Nanobody substitutions against cyanophage Pam3 gp18

This site asks a binder to handle several kinds of chemistry at once. Hydrophobic side chains lie beside acidic ones, and loops expose backbone groups that are costly to bury without a hydrogen-bond partner. The target is the cyanophage baseplate Pam3 plug gp18 domain-containing protein, and the binder is a nanobody. All structures and binding effects described here are predicted by computation rather than measured at the bench.

Target sequence: MRDIPLEPIPNQSLSVTIGDNRWDITVKWCGSVMAVDLKLNDLPILQGQRVVAGSDVIPYEHLQAAGNFFFITENDDLPYWEAFGDTQRMVYLTPEELANGIQP

Starting nanobody: QVQLVESGGGLVQPGGRLRLSCAASGFPSRVKRMQWYRQSPGTERELVAAILIPVDDTDYGDSVKGRFTISRDNAKTTVYLEMNSLKPEDTATYYCSANNGGEKYWGRGTQVTVSS

Numbering runs sequentially along each chain and follows no antibody scheme. Substitutions are always in the binder, and target residues are labelled as such. The starting design reaches the target with its hypervariable loops, CDR1, CDR2 and CDR3, and with part of its framework.

The first candidate is D59->Y in CDR2, where the aspartate only grazes target T73, E74 and N75. This substitution is expected to lower affinity sharply. The variant cannot be placed reliably on the target, so no contacts explain the loss, though a bulky ring may not fit beside this loop. D59 stays.

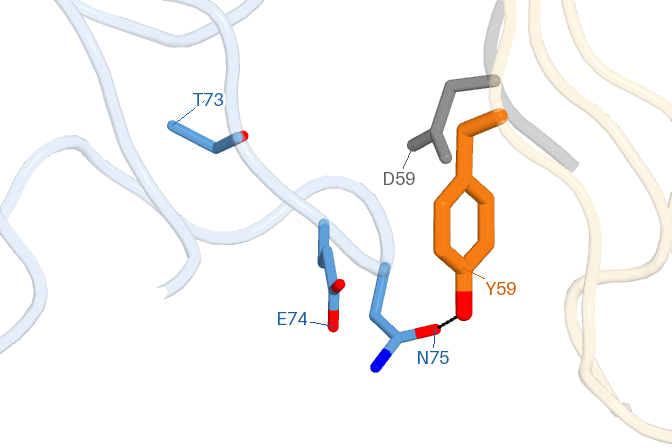
D59->Y beside target T73, E74 and N75, with the old side chain gray, the new one orange and target residues blue. Only one of the repeated predictions is pictured each time, with dashes for its possible hydrogen bonds; a bond that most other predictions lack is treated as absent in the text.

Nearby, D57->Y replaces an aspartate that rests against target M1 and forms a salt bridge with target R89. Binding is expected to stay about level with the starting design. The tyrosine touches target M1 and I72 and hydrogen-bonds to target R89, so added packing may offset the lost charge pair. The substitution is not carried forward.

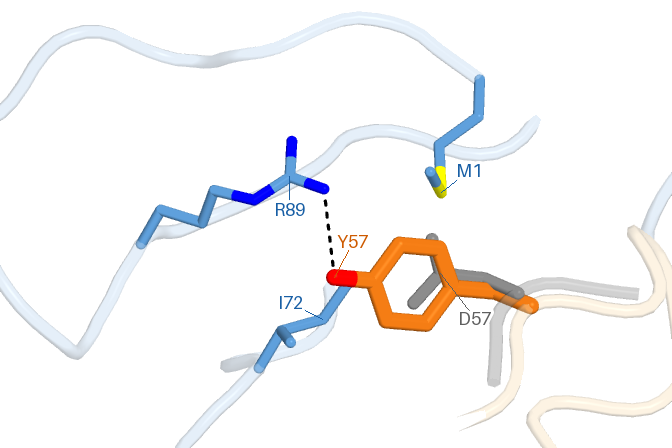
D57->Y with target M1, I72 and R89.

V55->R changes a CDR2 valine that lies against target M1, L93 and E97. It is predicted to be a large loss for binding, and no dependable bound structure emerges. Although target E97 offers an opposite charge, a long, charged side chain probably suits the methionine and leucine poorly.

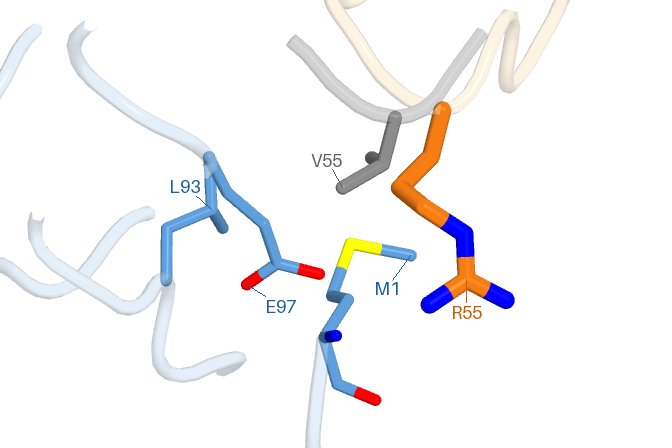
V55->R with target M1, L93 and E97.

V55->N puts a small, neutral amide at the same spot. With this substitution, predicted binding weakens, though less than with arginine. The bound arrangement is again uncertain. Since polar replacements of quite different sizes both lose, the nonpolar character of valine seems to matter, and V55 stays.

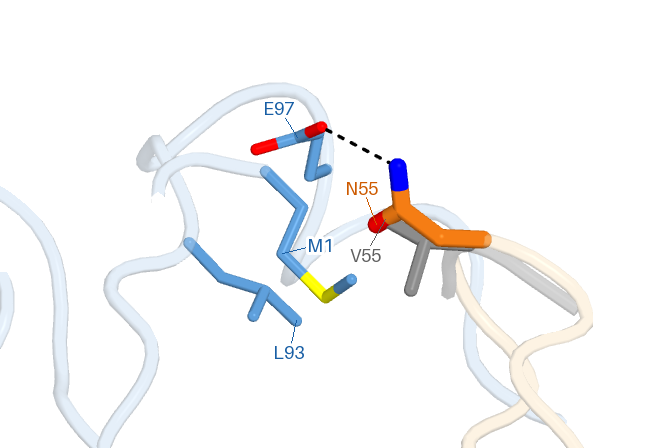
V55->N with target M1, L93 and E97.

In CDR1, R30->Q replaces an arginine that hydrogen-bonds to the backbone of target A99 and lies along target A99, I102 and Q103. On this prediction, it would make binding much stronger. The glutamine hydrogen-bonds to the backbone of target L98 and G101 and touches target G101 and Q103. Elsewhere, binder R33 gains contact with target I72, binder I53 with target G101, and binder P54 with target N100. A shorter amide that both donates and accepts hydrogen bonds probably matches this backbone better and lets its neighbours settle in. This becomes the best design so far.

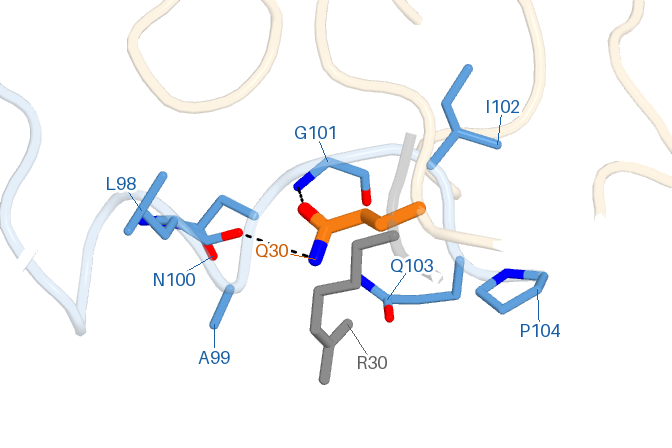
R30->Q along the target stretch from L98 to P104.

On that background, K32->R changes a CDR1 lysine that pairs with target D56 and leans on target F70 and L98. The computed annotation is strongly affinity-reducing. Arginine keeps those partners and adds a hydrogen bond to the backbone of target L98, so its own contacts do not explain the result. Binder R33 loses target I72 and binder I53 loses target G101, which may indicate a cost to the surrounding fit. The candidate is dropped.

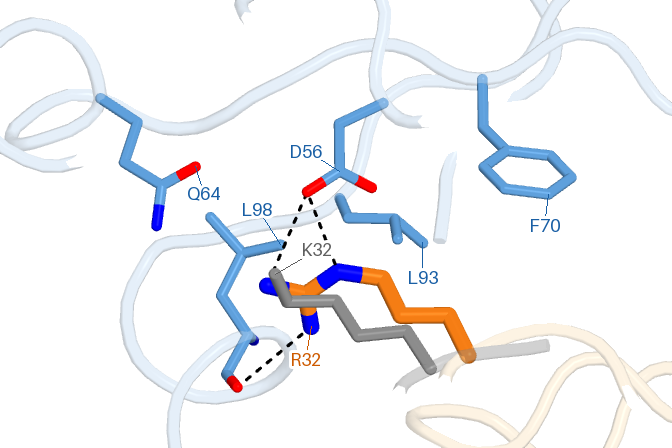
K32->R with target D56, Q64, F70, L93 and L98.

P54->I replaces the CDR2 proline that sits against target L93 and N100. It is expected to lower affinity greatly. Isoleucine also reaches target F70 and L98, and its backbone hydrogen-bonds to target N100. However, binder K32, R33 and I53 lose their contacts with target L98, I72 and G101, respectively. The larger side chain may gain its packing at its neighbours' expense.

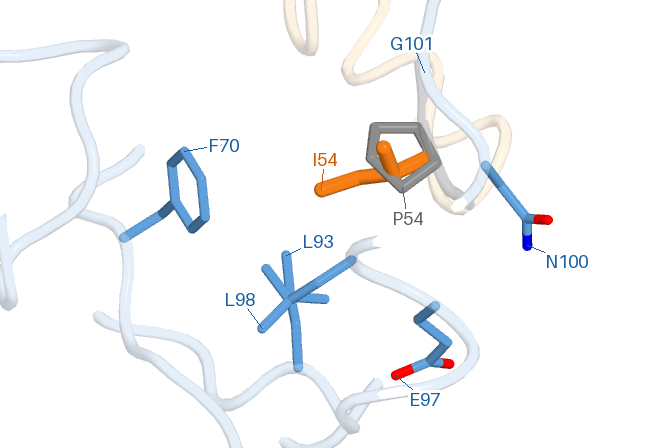
P54->I with target F70, L93, L98 and N100.

P54->T exchanges the same proline for a small polar residue. Binding is expected to decrease relative to the best design so far. Threonine touches target E97, L98 and N100 and makes the same backbone hydrogen bond, but leaves target L93, while binder K76 loses its hydrogen bond to target N100. Both results suggest that the proline ring holds a useful loop shape. P54 stays.

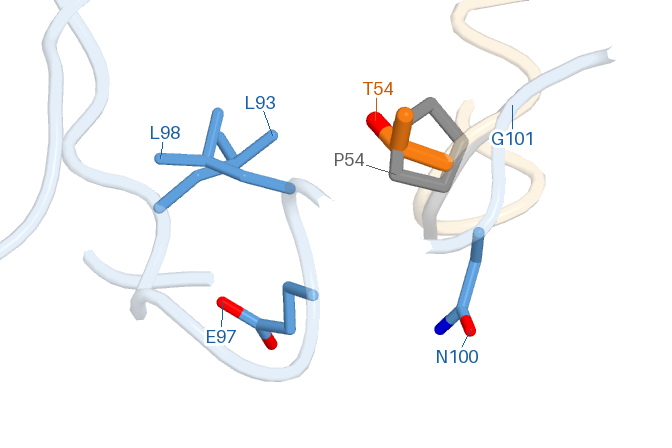
P54->T with target L93, E97, L98 and N100.

The next candidate combines K32->R, R33->Y and K104->R. Binder K32 pairs with target D56, binder R33 touches target G54 and I72, and both R33 and the CDR3 residue K104 form salt bridges with target D76. The combination is a large predicted loss for binding. Without a trustworthy model of the complex, the loss cannot be assigned to one substitution, although K32->R is already unfavorable alone. The set is dropped.

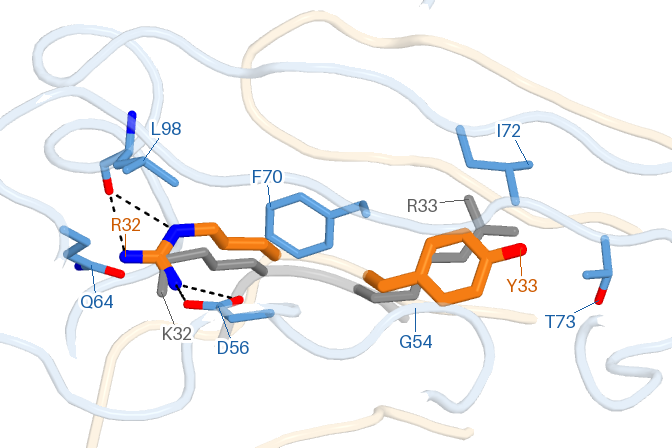
K32->R and R33->Y with target G54, D56, F70, I72 and L98.

Another combination joins K32->R and R33->Y with D57->E, whose original aspartate contacts target M1 and R89. With these substitutions, predicted binding improves. R32 forms salt bridges with target D56 and E61, keeps the packing and hydrogen-bonds to the backbone of target L98. Y33 lies on target G54 and hydrogen-bonds to target D76, E57 keeps the aspartate's partners, and binder N99 gains a hydrogen bond to the backbone of target A53. The longer glutamate may preserve its salt bridge while CDR1 adjusts, but no single substitution can be credited. All three are carried forward.

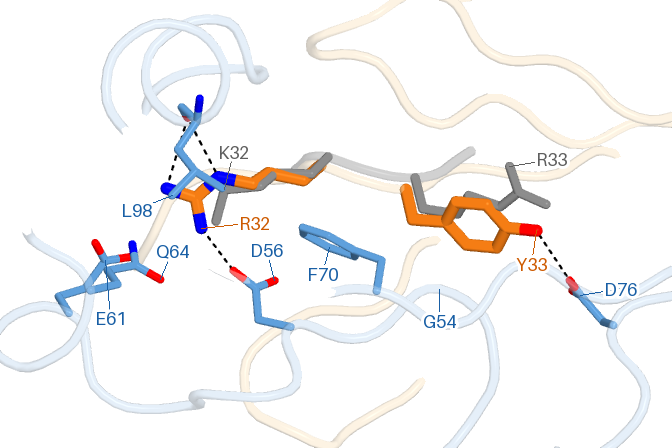
K32->R and R33->Y with target G54, D56, E61, F70 and D76.

K104->R is now made alone on this design, replacing the lysine paired with target D76. On this prediction, it would make binding stronger. The salt bridge persists, binder Y33 gains contact with target A53, and binder L52 and E57 meet target I72, although binder Q35 loses a hydrogen bond to target D76. Arginine's broad guanidinium group may hold the carboxylate in a geometry that allows closer packing elsewhere. R104 joins the best design so far.

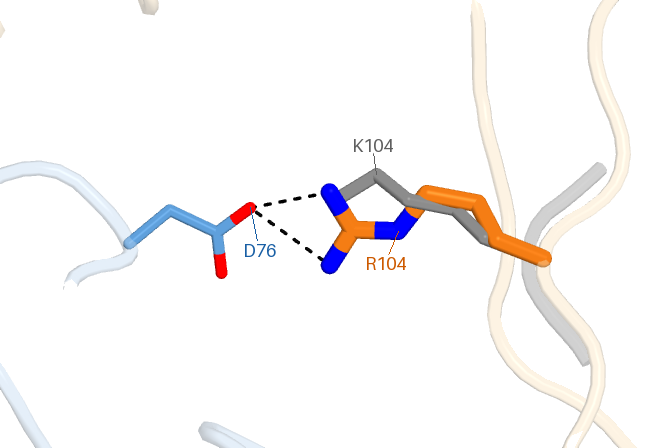
K104->R with target D76.

In CDR3, N99->D alters an asparagine that hydrogen-bonds to target S55 and the backbone of target A53. The predicted annotation is roughly affinity-neutral. Aspartate keeps the bond to target S55 but loses the backbone bond, consistent with its lack of a side-chain donor. That bond appears to contribute little on balance. N99 is retained.

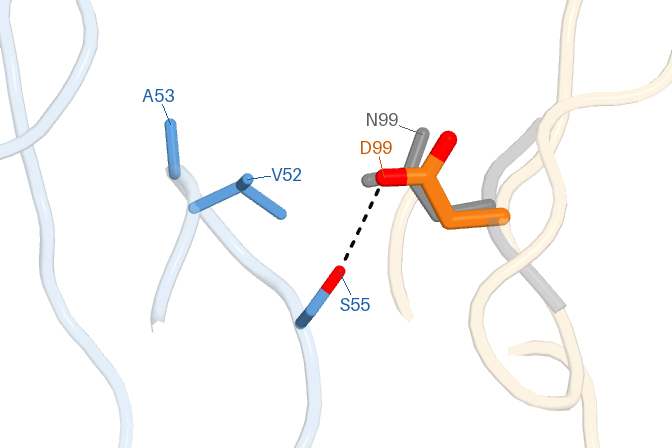
N99->D with target V52, A53 and S55.

F27->Y adds a hydroxyl to a CDR1 phenylalanine that only brushes target P104. It is expected to lower affinity substantially. Tyrosine is just as peripheral, yet binder Q30 loses its bond to the backbone of target L98, binder R32 its salt bridge with target E61, and binder Y33 its bond to target D76. The phenylalanine probably supports the shape of CDR1, and it stays.

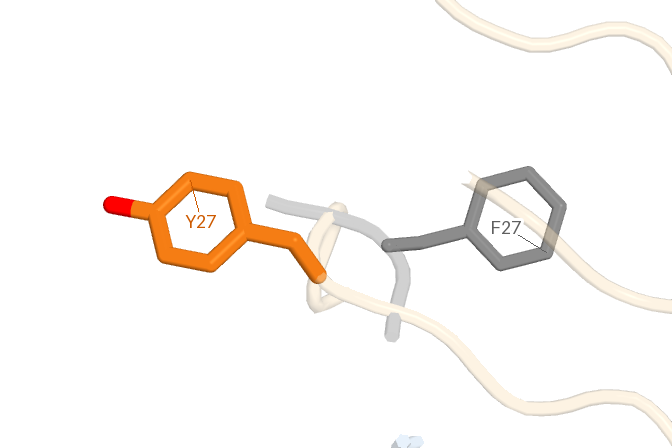
F27->Y, with no target residue near enough to be drawn.

F27->Y is next combined with I53->R and R104->K. The CDR2 isoleucine rests on target G101 and I102, and binder R104 pairs with target D76. Binding is expected to decrease steeply relative to the best design so far, and the modelled placement is unreliable. F27->Y is unfavorable alone and R104->K undoes a gain, so this says little about I53->R itself. None is kept.

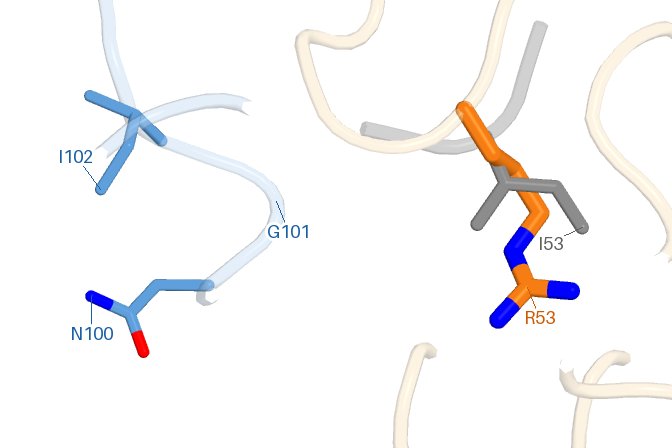
I53->R with target N100, G101 and I102.

Q30->F, P54->D and D59->R come together. At this stage Q30 hydrogen-bonds to the backbone of target L98 and G101, P54 touches target L93 and N100, and D59 hydrogen-bonds to the backbone of target N75. The set is predicted to be a large loss for binding and yields no reliable contacts. Phenylalanine cannot make glutamine's side-chain hydrogen bonds, the proline constraint disappears and a charge is reversed, and any of these could contribute. The set is discarded.

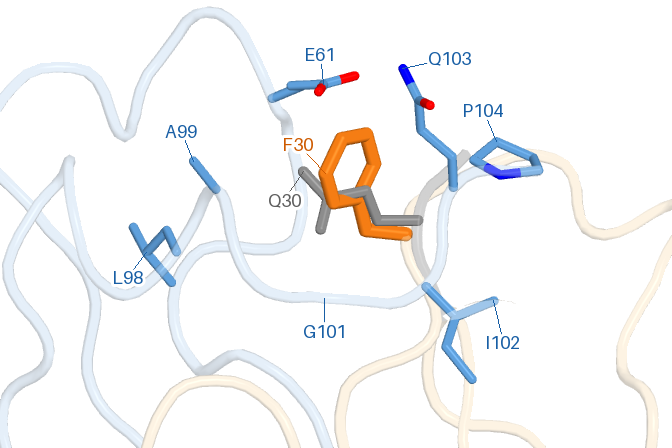
Q30->F with target L98, A99, G101 and Q103.

Another candidate carries S29->R, N99->V and R104->I. In CDR1, S29 skims target E61, I102 and P104, while in CDR3, N99 bonds to target A53 and S55 and R104 pairs with target D76. With these substitutions, predicted binding weakens greatly. R29 finds the backbone of target P59, but V99 merely rests on target S55, I104 has no lasting contact, and binder L52 leaves target I72. Stripping CDR3 of its polar interactions is a plausible cause, though the effects are not separated. The design is left as it was.

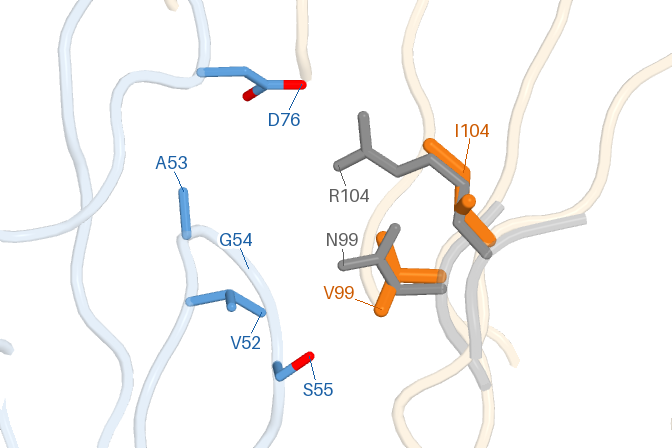
N99->V and R104->I with target A53, S55 and D76.

R32->W replaces an arginine that pairs with target D56 and E61, hydrogen-bonds to target Q64 and the backbone of target L98, and lies against target F70 and L98. On this prediction, it would make binding weaker. Tryptophan keeps the packing and the backbone bond and still touches target D56, but the salt bridges and the bond to target Q64 are gone. Packing apparently cannot replace positive charge here.

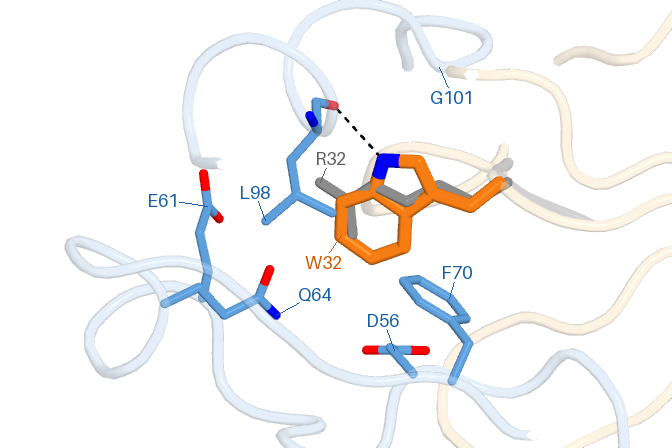
R32->W with target D56, E61, Q64, F70 and L98.

R32->K returns the same arginine to the original lysine. The computed annotation is approximately affinity-neutral. Lysine retains only the salt bridge with target D56 and packing against target D56 and F70, which suggests that a cation at this spot matters more than arginine's extra contacts. Arginine is much worse than lysine in the earlier background and level with it here, so its effect seems to depend on the surrounding residues. R32 stays.

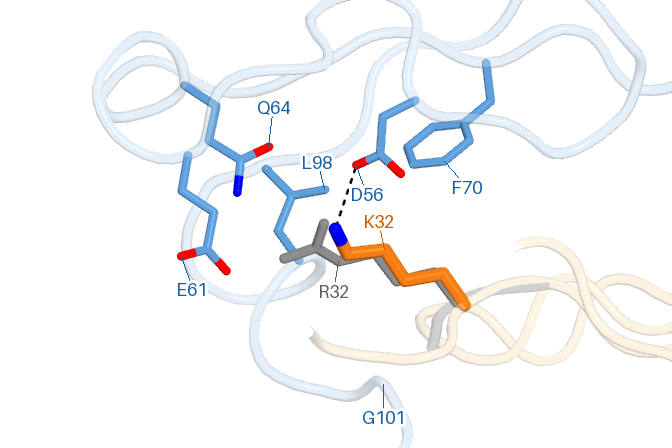
R32->K with target D56, E61, Q64, F70 and L98.

The best design overall carries R30->Q, K32->R, R33->Y, D57->E and K104->R. It is predicted to bind far better than the starting nanobody, and its interface is modelled with confidence.

Final sequence: QVQLVESGGGLVQPGGRLRLSCAASGFPSQVRYMQWYRQSPGTERELVAAILIPVDETDYGDSVKGRFTISRDNAKTTVYLEMNSLKPEDTATYYCSANNGGERYWGRGTQVTVSS

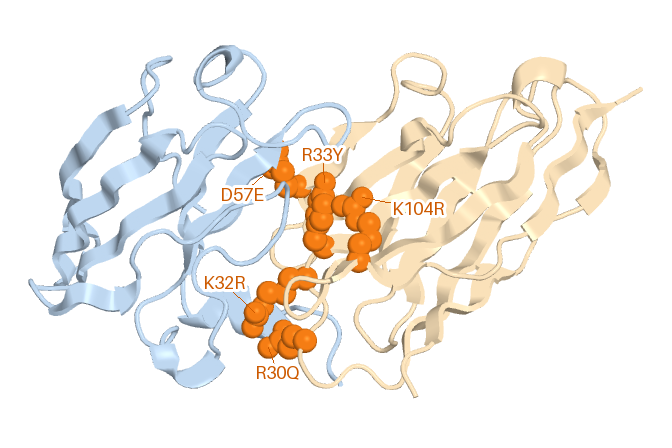
The whole final complex, with the target pale blue, the binder pale orange and side chains that differ from the start as orange spheres.

For this target, the predictions favor a binder that hydrogen-bonds to the backbone near the target's C terminus. Glutamine at binder position 30 gives the clearest single gain, and binder V31 pairs backbone to backbone with target I102. They also favor matched charges: a cation at binder position 32 for target D56, and arginine at 104 for target D76, which binder Y33 and Y37 also engage. Target R89 takes an acidic partner at binder position 57, though a hydrogen-bonding tyrosine is tolerated in the starting design. Compact nonpolar residues at binder positions 52 to 55 cover target M1, F70, I72, L93 and I102, with proline preferred at 54 and valine at 55.

The predictions disfavor polar residues at binder position 55, tyrosine at 27 or 59, tryptophan at 32 and, less certainly, aliphatic replacements for the polar CDR3 residues. They also argue against judging a side chain by its own contacts, since one that touches more of the target can still weaken the modelled interface as a whole.